Stepwise changes to a minibinder against a GerAC-like spore germination protein

The target was the spore germination GerAC-like C-terminal domain-containing protein from Priestia endophytica.

Target sequence: MDWENHKKAIALQTIRAKSKLDVKWKHGRPIILINIETEGNINGVNVSVDLRDPQVIQKIESLWEKQIEQEVIKTVKRAKKDKSDIFRFGRTIYEHSPKKWKELKGDWNVKGFTEVDVDVNVNANAFIRRTGLRNQPFLSNPNR

Starting binder sequence: SDEEEEKYIKEIKKFARKMEEEEGDSPSAKNVGEVLYLLFPPVPESPKEKEVAKQIGAELYLYI

In silico complex, binder last:
Amino acid sequence: MDWENHKKAIALQTIRAKSKLDVKWKHGRPIILINIETEGNINGVNVSVDLRDPQVIQKIESLWEKQIEQEVIKTVKRAKKDKSDIFRFGRTIYEHSPKKWKELKGDWNVKGFTEVDVDVNVNANAFIRRTGLRNQPFLSNPNR
Amino acid sequence: SDEEEEKYIKEIKKFARKMEEEEGDSPSAKNVGEVLYLLFPPVPESPKEKEVAKQIGAELYLYI
Repeated sequence: MDWENHKKAIALQTIRAKSKLDVKWKHGRPIILINIETEGNINGVNVSVDLRDPQVIQKIESLWEKQIEQEVIKTVKRAKKDKSDIFRFGRTIYEHSPKKWKELKGDWNVKGFTEVDVDVNVNANAFIRRTGLRNQPFLSNPNR
Repeated sequence: SDEEEEKYIKEIKKFARKMEEEEGDSPSAKNVGEVLYLLFPPVPESPKEKEVAKQIGAELYLYI
């Protein structure tokens, strides 16, 4: 993660992530809702920042949320280009609205999926790793 | 279940590999793999799902 013009400044390691797919309907058209909750440890910092400052942590979380959102959108765009619903958005629509799914399933991969609107919401929590309490660091030296 | 899950995981890996090949050595290619892990079975409970998580990567880096 970049920080104030320093590239590769902050490394985060995902501890846990979960996602939820949902659907809402606007003017008879589906909108896929992707809600992502993720937690990560800050593993490496190549810039001078105060990780005890809550505003620094909130900034890291915001940047990480934005990066995840951008990568999800990019991945969805690629799957639409390939006409392959690898996210199973069609299954989500069926589970929520089986009758409306009947109208969409016939050409889903080539039309419905490629045209469906997707809204992404990401909530990220970043933690300072609590090392040295029960085991030694599995990486090398705790410099800095 | 079983066969359907394996085929689905294989399809996800194929898609992720295609993205990595086209975007090359960028951190975005690794992040795409993590995105797919976040969106598909969000908790790896089987050894196969854990292997997918390992291949996608558990660590996010922002590189040039």

All structures and changes in binding described here were computed, and none was measured at the bench.

The first step replaced P with A at position 42 and Y with L at position 63, and predicted affinity rose. The starting binder had no reliably modelled placement. Now A42, in its second helix, rested against the target's strand residues S19 and K20, while L63, in its strand, grazed target T14. Removing a proline may have relaxed the helix, although neither replacement was tested alone. This design became the current lead.

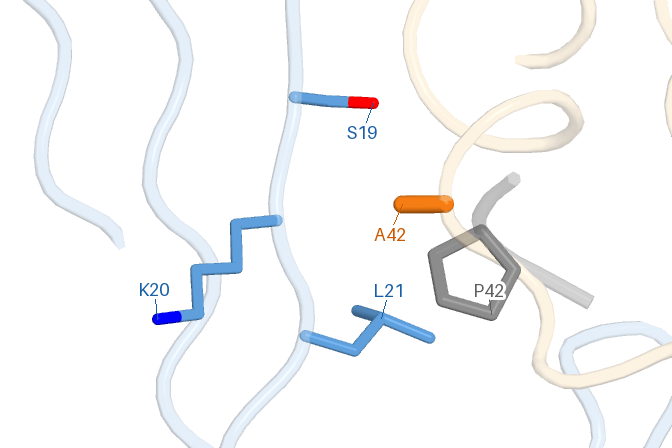
P to A at position 42 near target S19, K20 and L21, with the old binder overlaid on the new pose, the old side chain gray, the new one orange and target residues blue. Only one of the repeated predictions is pictured each time, with dashes for its possible hydrogen bonds; only those that persist from model to model count as bonds in the text.

The binder with E to R at position 4 and F to H at position 15 was a far weaker predicted hit than the current lead, and was dropped. Both positions lay in the first helix. E4 had only brushed target R88, but F15 had sat against target T75, R78, A79 and I86, where a helix meets a loop. The variant could not be placed reliably, perhaps because histidine was too polar for that patch.

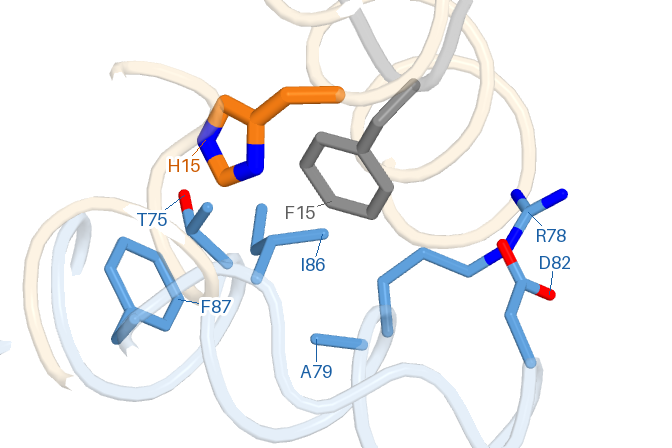
F to H at position 15, overlaid on the earlier pose, with target T75, R78, A79, D82, I86 and F87.

Predicted binding after Y to W at position 8 and F to I at position 15 was about the same, so the lead stood. Like the tyrosine, binder W8 hydrogen-bonded to the backbone of target I86 and lay against I86 and R88. Binder I15 kept target R78, A79 and I86, trading T75 for D82. Position 15 apparently did not need a ring, provided the side chain was bulky and hydrophobic.

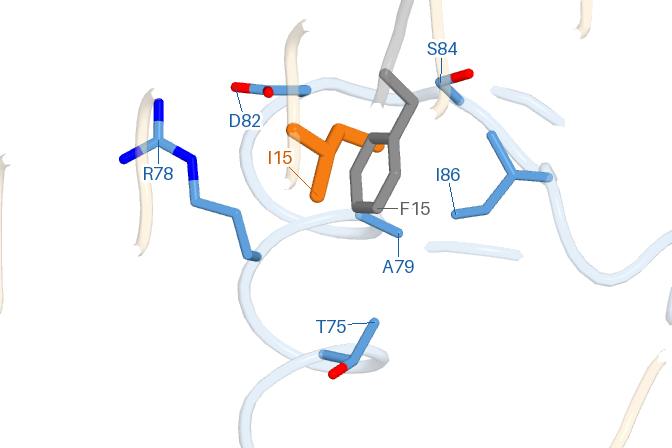
F to I at position 15, with target T75, R78, A79, D82, S84 and I86.

Carrying Y to P at position 8 and Y to D at position 61, the next variant underperformed the current lead in predicted binding and was set aside. Its placement was uncertain. Proline could not supply the ring or hydrogen bond that binder Y8 had offered target I86, and might have distorted the helix. In the binder's strand, aspartate may have been too short to replace the hydrogen bond from Y61 to target T14.

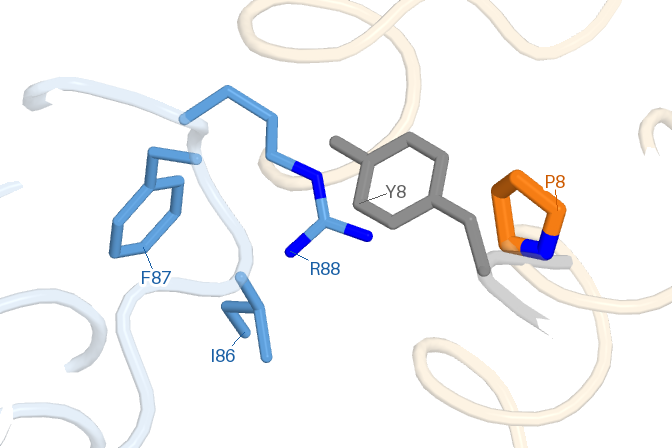
Y to P at position 8, with target I86, F87 and R88.

With L to P at position 60, L to V at position 62 and I to N at position 64, predicted affinity was essentially neither gained nor lost, and none was kept. These positions, in and around the binder's strand, had made no lasting target contact. In a shifted pose, P60 skimmed target A11, L12, Q13 and N43, while V62 and N64 formed backbone hydrogen bonds with target Q67. Losses elsewhere, including binder V35 against target F87, may have offset these gains.

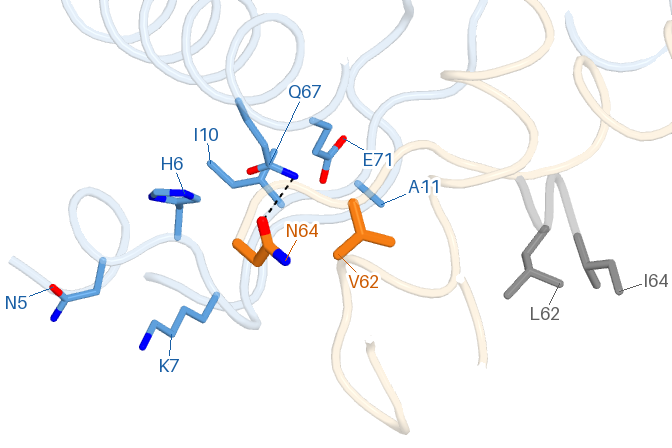
L to V at position 62 and I to N at position 64, with the old binder overlaid on the new pose, near target I10, A11, Q67 and E71.

Replacing L with Q at position 39 and F with K at position 40 gave a weaker predicted hit, which was discarded. From the binder's second helix, L39 had nestled against target I34, I36 and F87, and F40 against target I86. No dependable pose remained. Those partners are all hydrophobic, and would probably repay little of the cost of burying an amide or a charge.

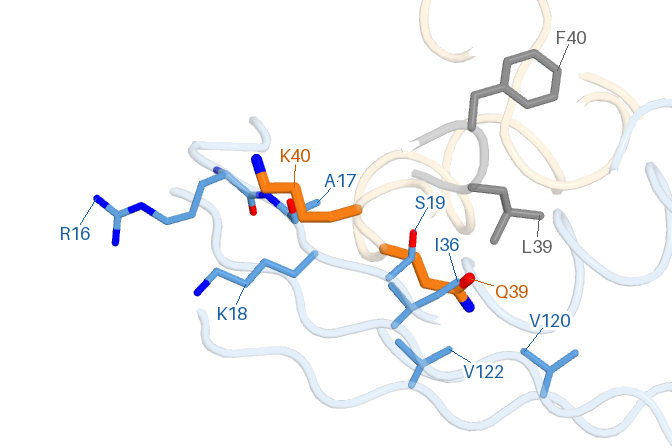
L to Q at position 39 and F to K at position 40, overlaid on the earlier pose, near target A17, K18, S19 and I36.

After E to L at position 4, F to Q at position 15 and V to A at position 43, modelled binding was much weaker, and the lead was unchanged. The variant found no clear placement. Binder position 15 had again turned polar, while alanine shortened V43, which had leaned on target F87 and R88. Either could have mattered more than the light touch between binder E4 and target R88.

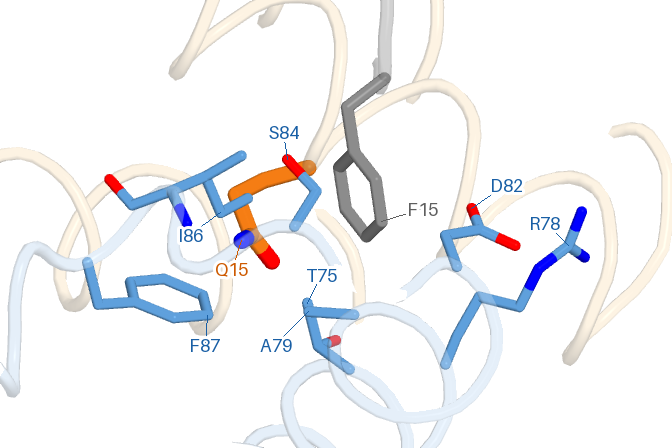
F to Q at position 15, overlaid on the earlier pose, with target T75, R78, A79, I86 and F87.

A binder carrying Y to E at position 8 and E to W at position 22 fell short of the current lead in predicted binding and was not kept. Glutamate removed the ring that had covered target I86 and R88, and tryptophan removed the charge behind the salt bridge from binder E22 to target R78. With no trustworthy pose, the two effects could not be separated.

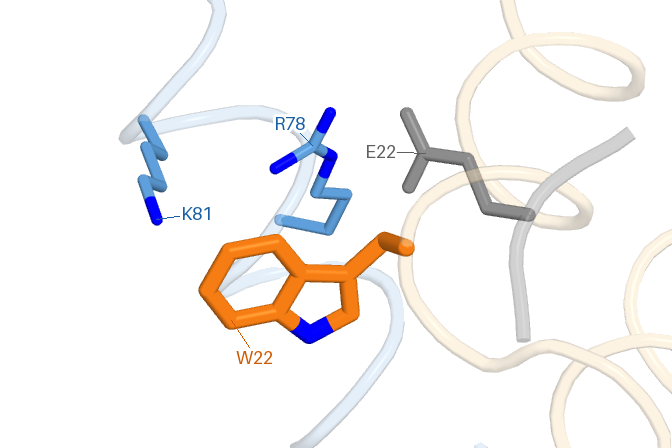
E to W at position 22, with target R78 and K81.

As a result of F to H at position 15 and L to V at position 39, much of the predicted affinity was lost, along with any reliable pose, and both were rejected. Valine may have been too short to reach target I34, I36 and F87 as binder L39 had. Still, every large drop so far had involved a polar residue at binder position 15, making histidine the stronger suspect.

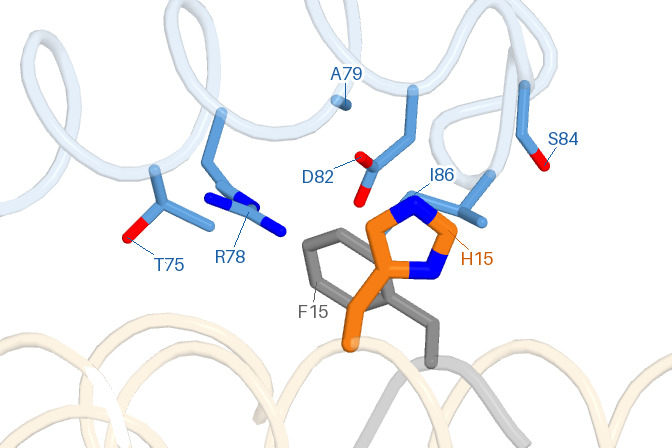
F to H at position 15, with target T75, R78, A79, D82, S84 and I86.

The variant with N to H at position 31 and P to H at position 44 was a comparable predicted hit and did not displace the lead. Binder H31, in the second helix, preserved the asparagine's hydrogen bond and contact with target E71. In the following loop, P44 had rested on target R91, whereas H44 just reached R88. Neither original side chain seemed essential.

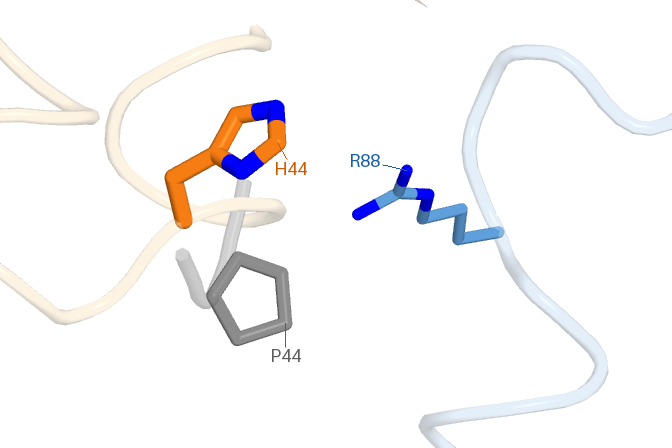
P to H at position 44, with the old binder overlaid on the new pose, near target R88.

Computed binding after E to D at position 22, P to E at position 44 and E to D at position 45 was about the same, so the lead stayed. Binder D22 retained the salt bridge to target R78, suggesting that charge mattered more there than length, and binder E23 gained one with target K74. Loop residues E44 and D45 held no persistent contact, despite their predecessors' proximity to target R88 and R91.

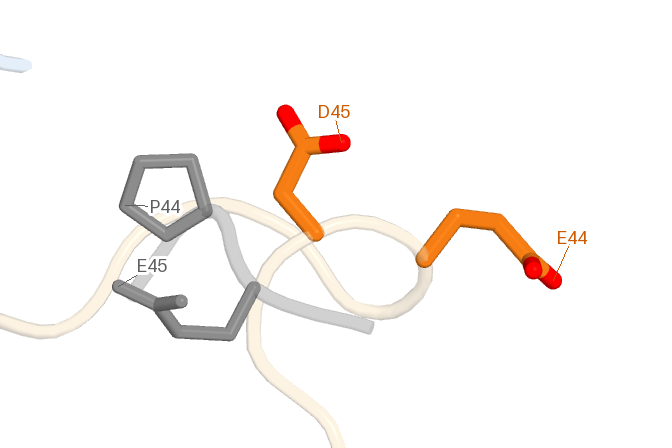
P to E at position 44 and E to D at position 45, with the old binder overlaid on the new pose and no target residue near enough to draw.

Carrying I to V at position 12 and E to D at position 45, the binder roughly matched the current lead in predicted binding, and neither replacement was retained. Position 12, in the first helix, engaged the target with neither side chain. D45 gave up only the glutamate's glancing contacts with target R88 and R91, so there was probably little to lose.

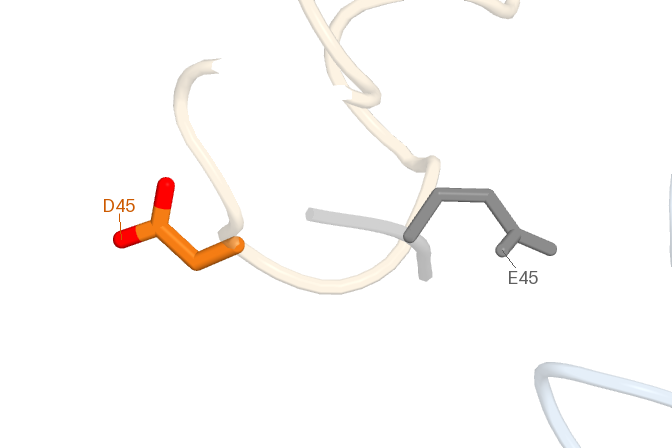
E to D at position 45, with the old binder overlaid on the new pose and no target residue within drawing range.

With V to N at position 32 and L to N at position 38, predicted affinity fell, and the variant was abandoned. In the second helix, V32 had merely grazed target T75, but L38 had fitted against target A17 and I68 and made a backbone hydrogen bond with S19. Asparagine is poorly suited both to nonpolar surfaces and to helices, which could explain why no convincing pose emerged.

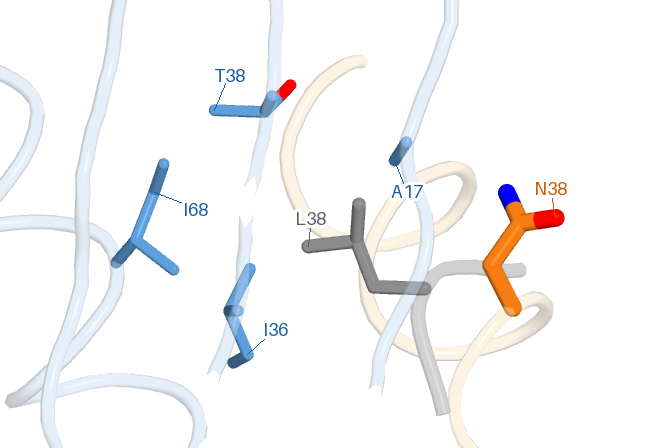
L to N at position 38, with target A17, I36, T38 and I68.

The binder with P to L at position 41, P to A at position 44 and K to L at position 54 was a far stronger predicted hit and became the current lead. Local contacts did not explain this. Neither L41, in the second helix, nor L54, in the third, touched the target consistently, and A44 traded the proline's contact with target R91 for a faint one with R88. The pose shifted, however: binder F15 reached target F87, E23 paired with target K74, and N31 hydrogen-bonded to target Q67, while V35 and L39 lost some contact. Removing prolines may have let the binder reseat, but no single replacement could be credited.

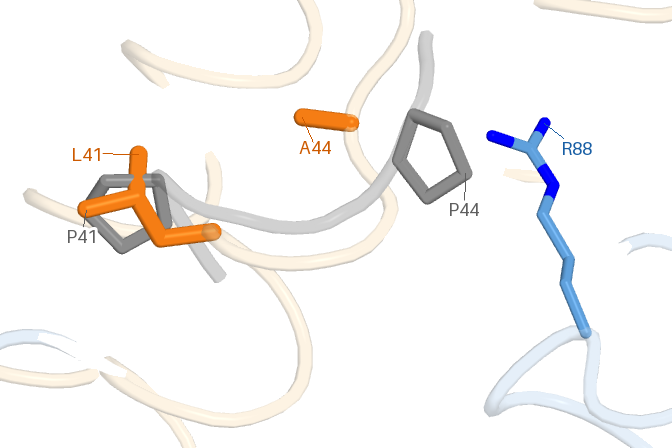
P to A at position 44 and P to L at position 41, with the old binder overlaid on the new pose, near target R88.

Predicted binding after F to G at position 15, E to V at position 23 and E to D at position 34 was much weaker, and all were rejected. The pose moved, and of the phenylalanine's broad footprint, binder G15 retained only a slight touch on target I86. Binder V23 could not keep the salt bridge to target K74, and D34 lost the hydrogen bond to target T14. The emptied site at position 15 fitted the earlier large drops, though the other losses may have contributed.

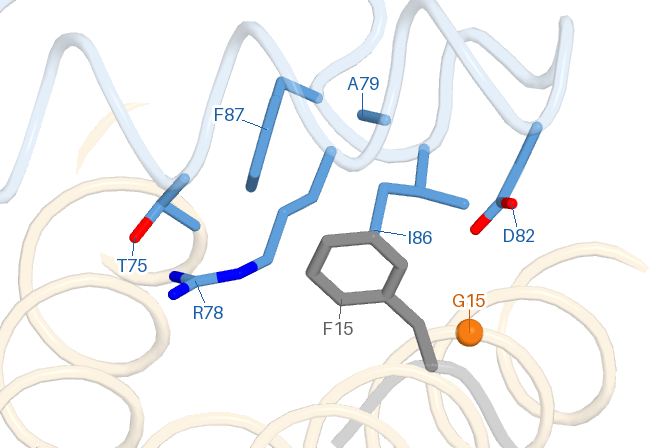
F to G at position 15, with target T75, R78, A79, D82, I86 and F87.

A variant carrying K to E at position 18 and E to D at position 45 was about level with the current lead in predicted binding and was not adopted. Binder K18 had paired with target D82 while sitting near the like-charged R78, and E18 simply reversed that compromise. Binder E45 had bridged to target R91 but lay close to the acidic target E95. D45 avoided that repulsion and bridged to both R88 and R91, though contacts slipped elsewhere, including binder L36 against target F87.

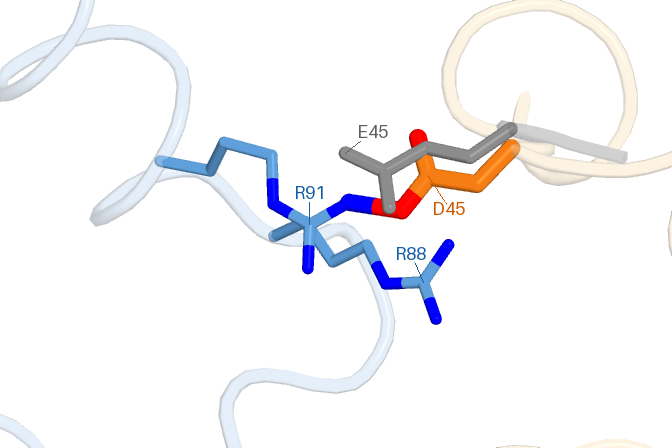
E to D at position 45, with target R88 and R91.

As a result of E to D at position 45 and L to P at position 60, predicted affinity was gained, and this became the current lead. Binder D45 again bridged target R88 and R91, and P60 lightly met target A11, L12 and Q13, which the leucine had not. The pose shifted, bringing binder M19, L38 and L39 against target T75, I68 and V72, respectively, while binder N31 lost target Q67 and E71. Both replacements had appeared in neutral steps, so the benefit probably depended on their combination or on the reseated binder.

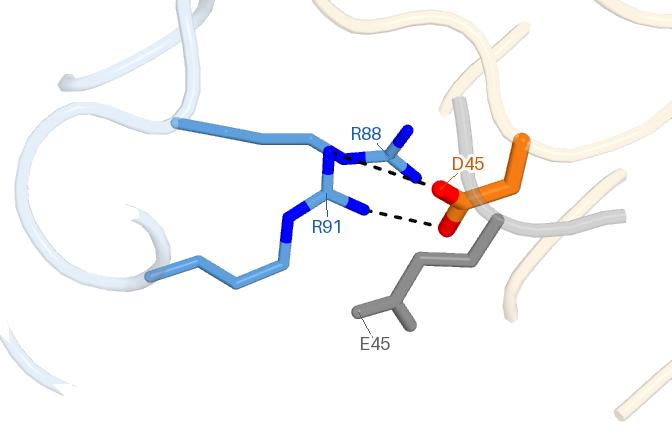
E to D at position 45, shown beside target R88 and R91.

The binder with E to H at position 34 and V to A at position 35 was a comparable predicted hit, leaving the lead in place. In the second helix, H34 maintained the hydrogen bond to target T14, and A35 still met target E71 and V72. Position 34 seemed to need a polar group with enough reach, rather than a negative charge.

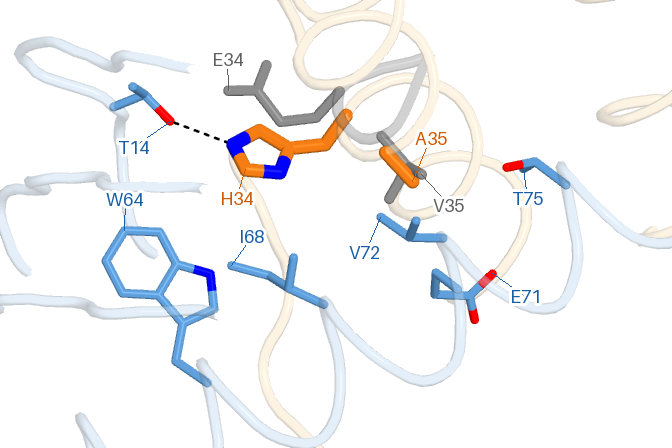
V to A at position 35 and E to H at position 34, with target T14, W64, I68, E71, V72 and T75.

The best design overall combined P to L at position 41, P to A at positions 42 and 44, E to D at position 45, K to L at position 54, L to P at position 60 and Y to L at position 63. It was predicted to bind far better than the start, with a confidently modelled interface.

Final binder sequence: SDEEEEKYIKEIKKFARKMEEEEGDSPSAKNVGEVLYLLFLAVADSPKEKEVALQIGAEPYLLI

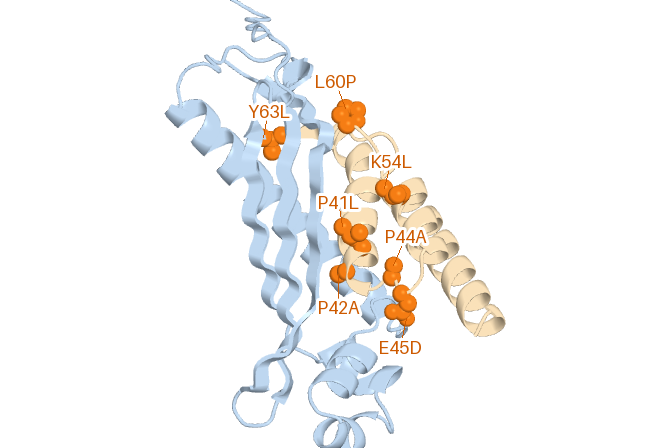
The whole final complex, with the target pale blue, the binder pale orange and side chains that differ from the start as orange spheres.

The predictions favored a binder that covered the target's hydrophobic surface around T75, A79, I86 and F87. That meant a bulky nonpolar side chain at binder position 15, an aromatic hydrogen-bond donor at 8, and large hydrophobic residues at 38, 39 and 40, with V43 alongside. In the final model, binder L41 and A42 lay along the target strand from A17 to L21. Binder Y61 and L63 made backbone hydrogen bonds with target L12 and I10, their side chains resting on the helix bearing target W64 and Q67.

Around this core, the models favored acidic residues at binder positions 22 and 23 for target R78 and K74, and at 45 and 49 for target R88, with D45 also reaching R91. They disfavored variants with polar residues or glycine at binder position 15, no ring at 8, or polar residues at 38 to 40, and improved when the prolines at 41 and 42 were removed. Because replacements always came in groups, these preferences remain inferences, best supported at position 15.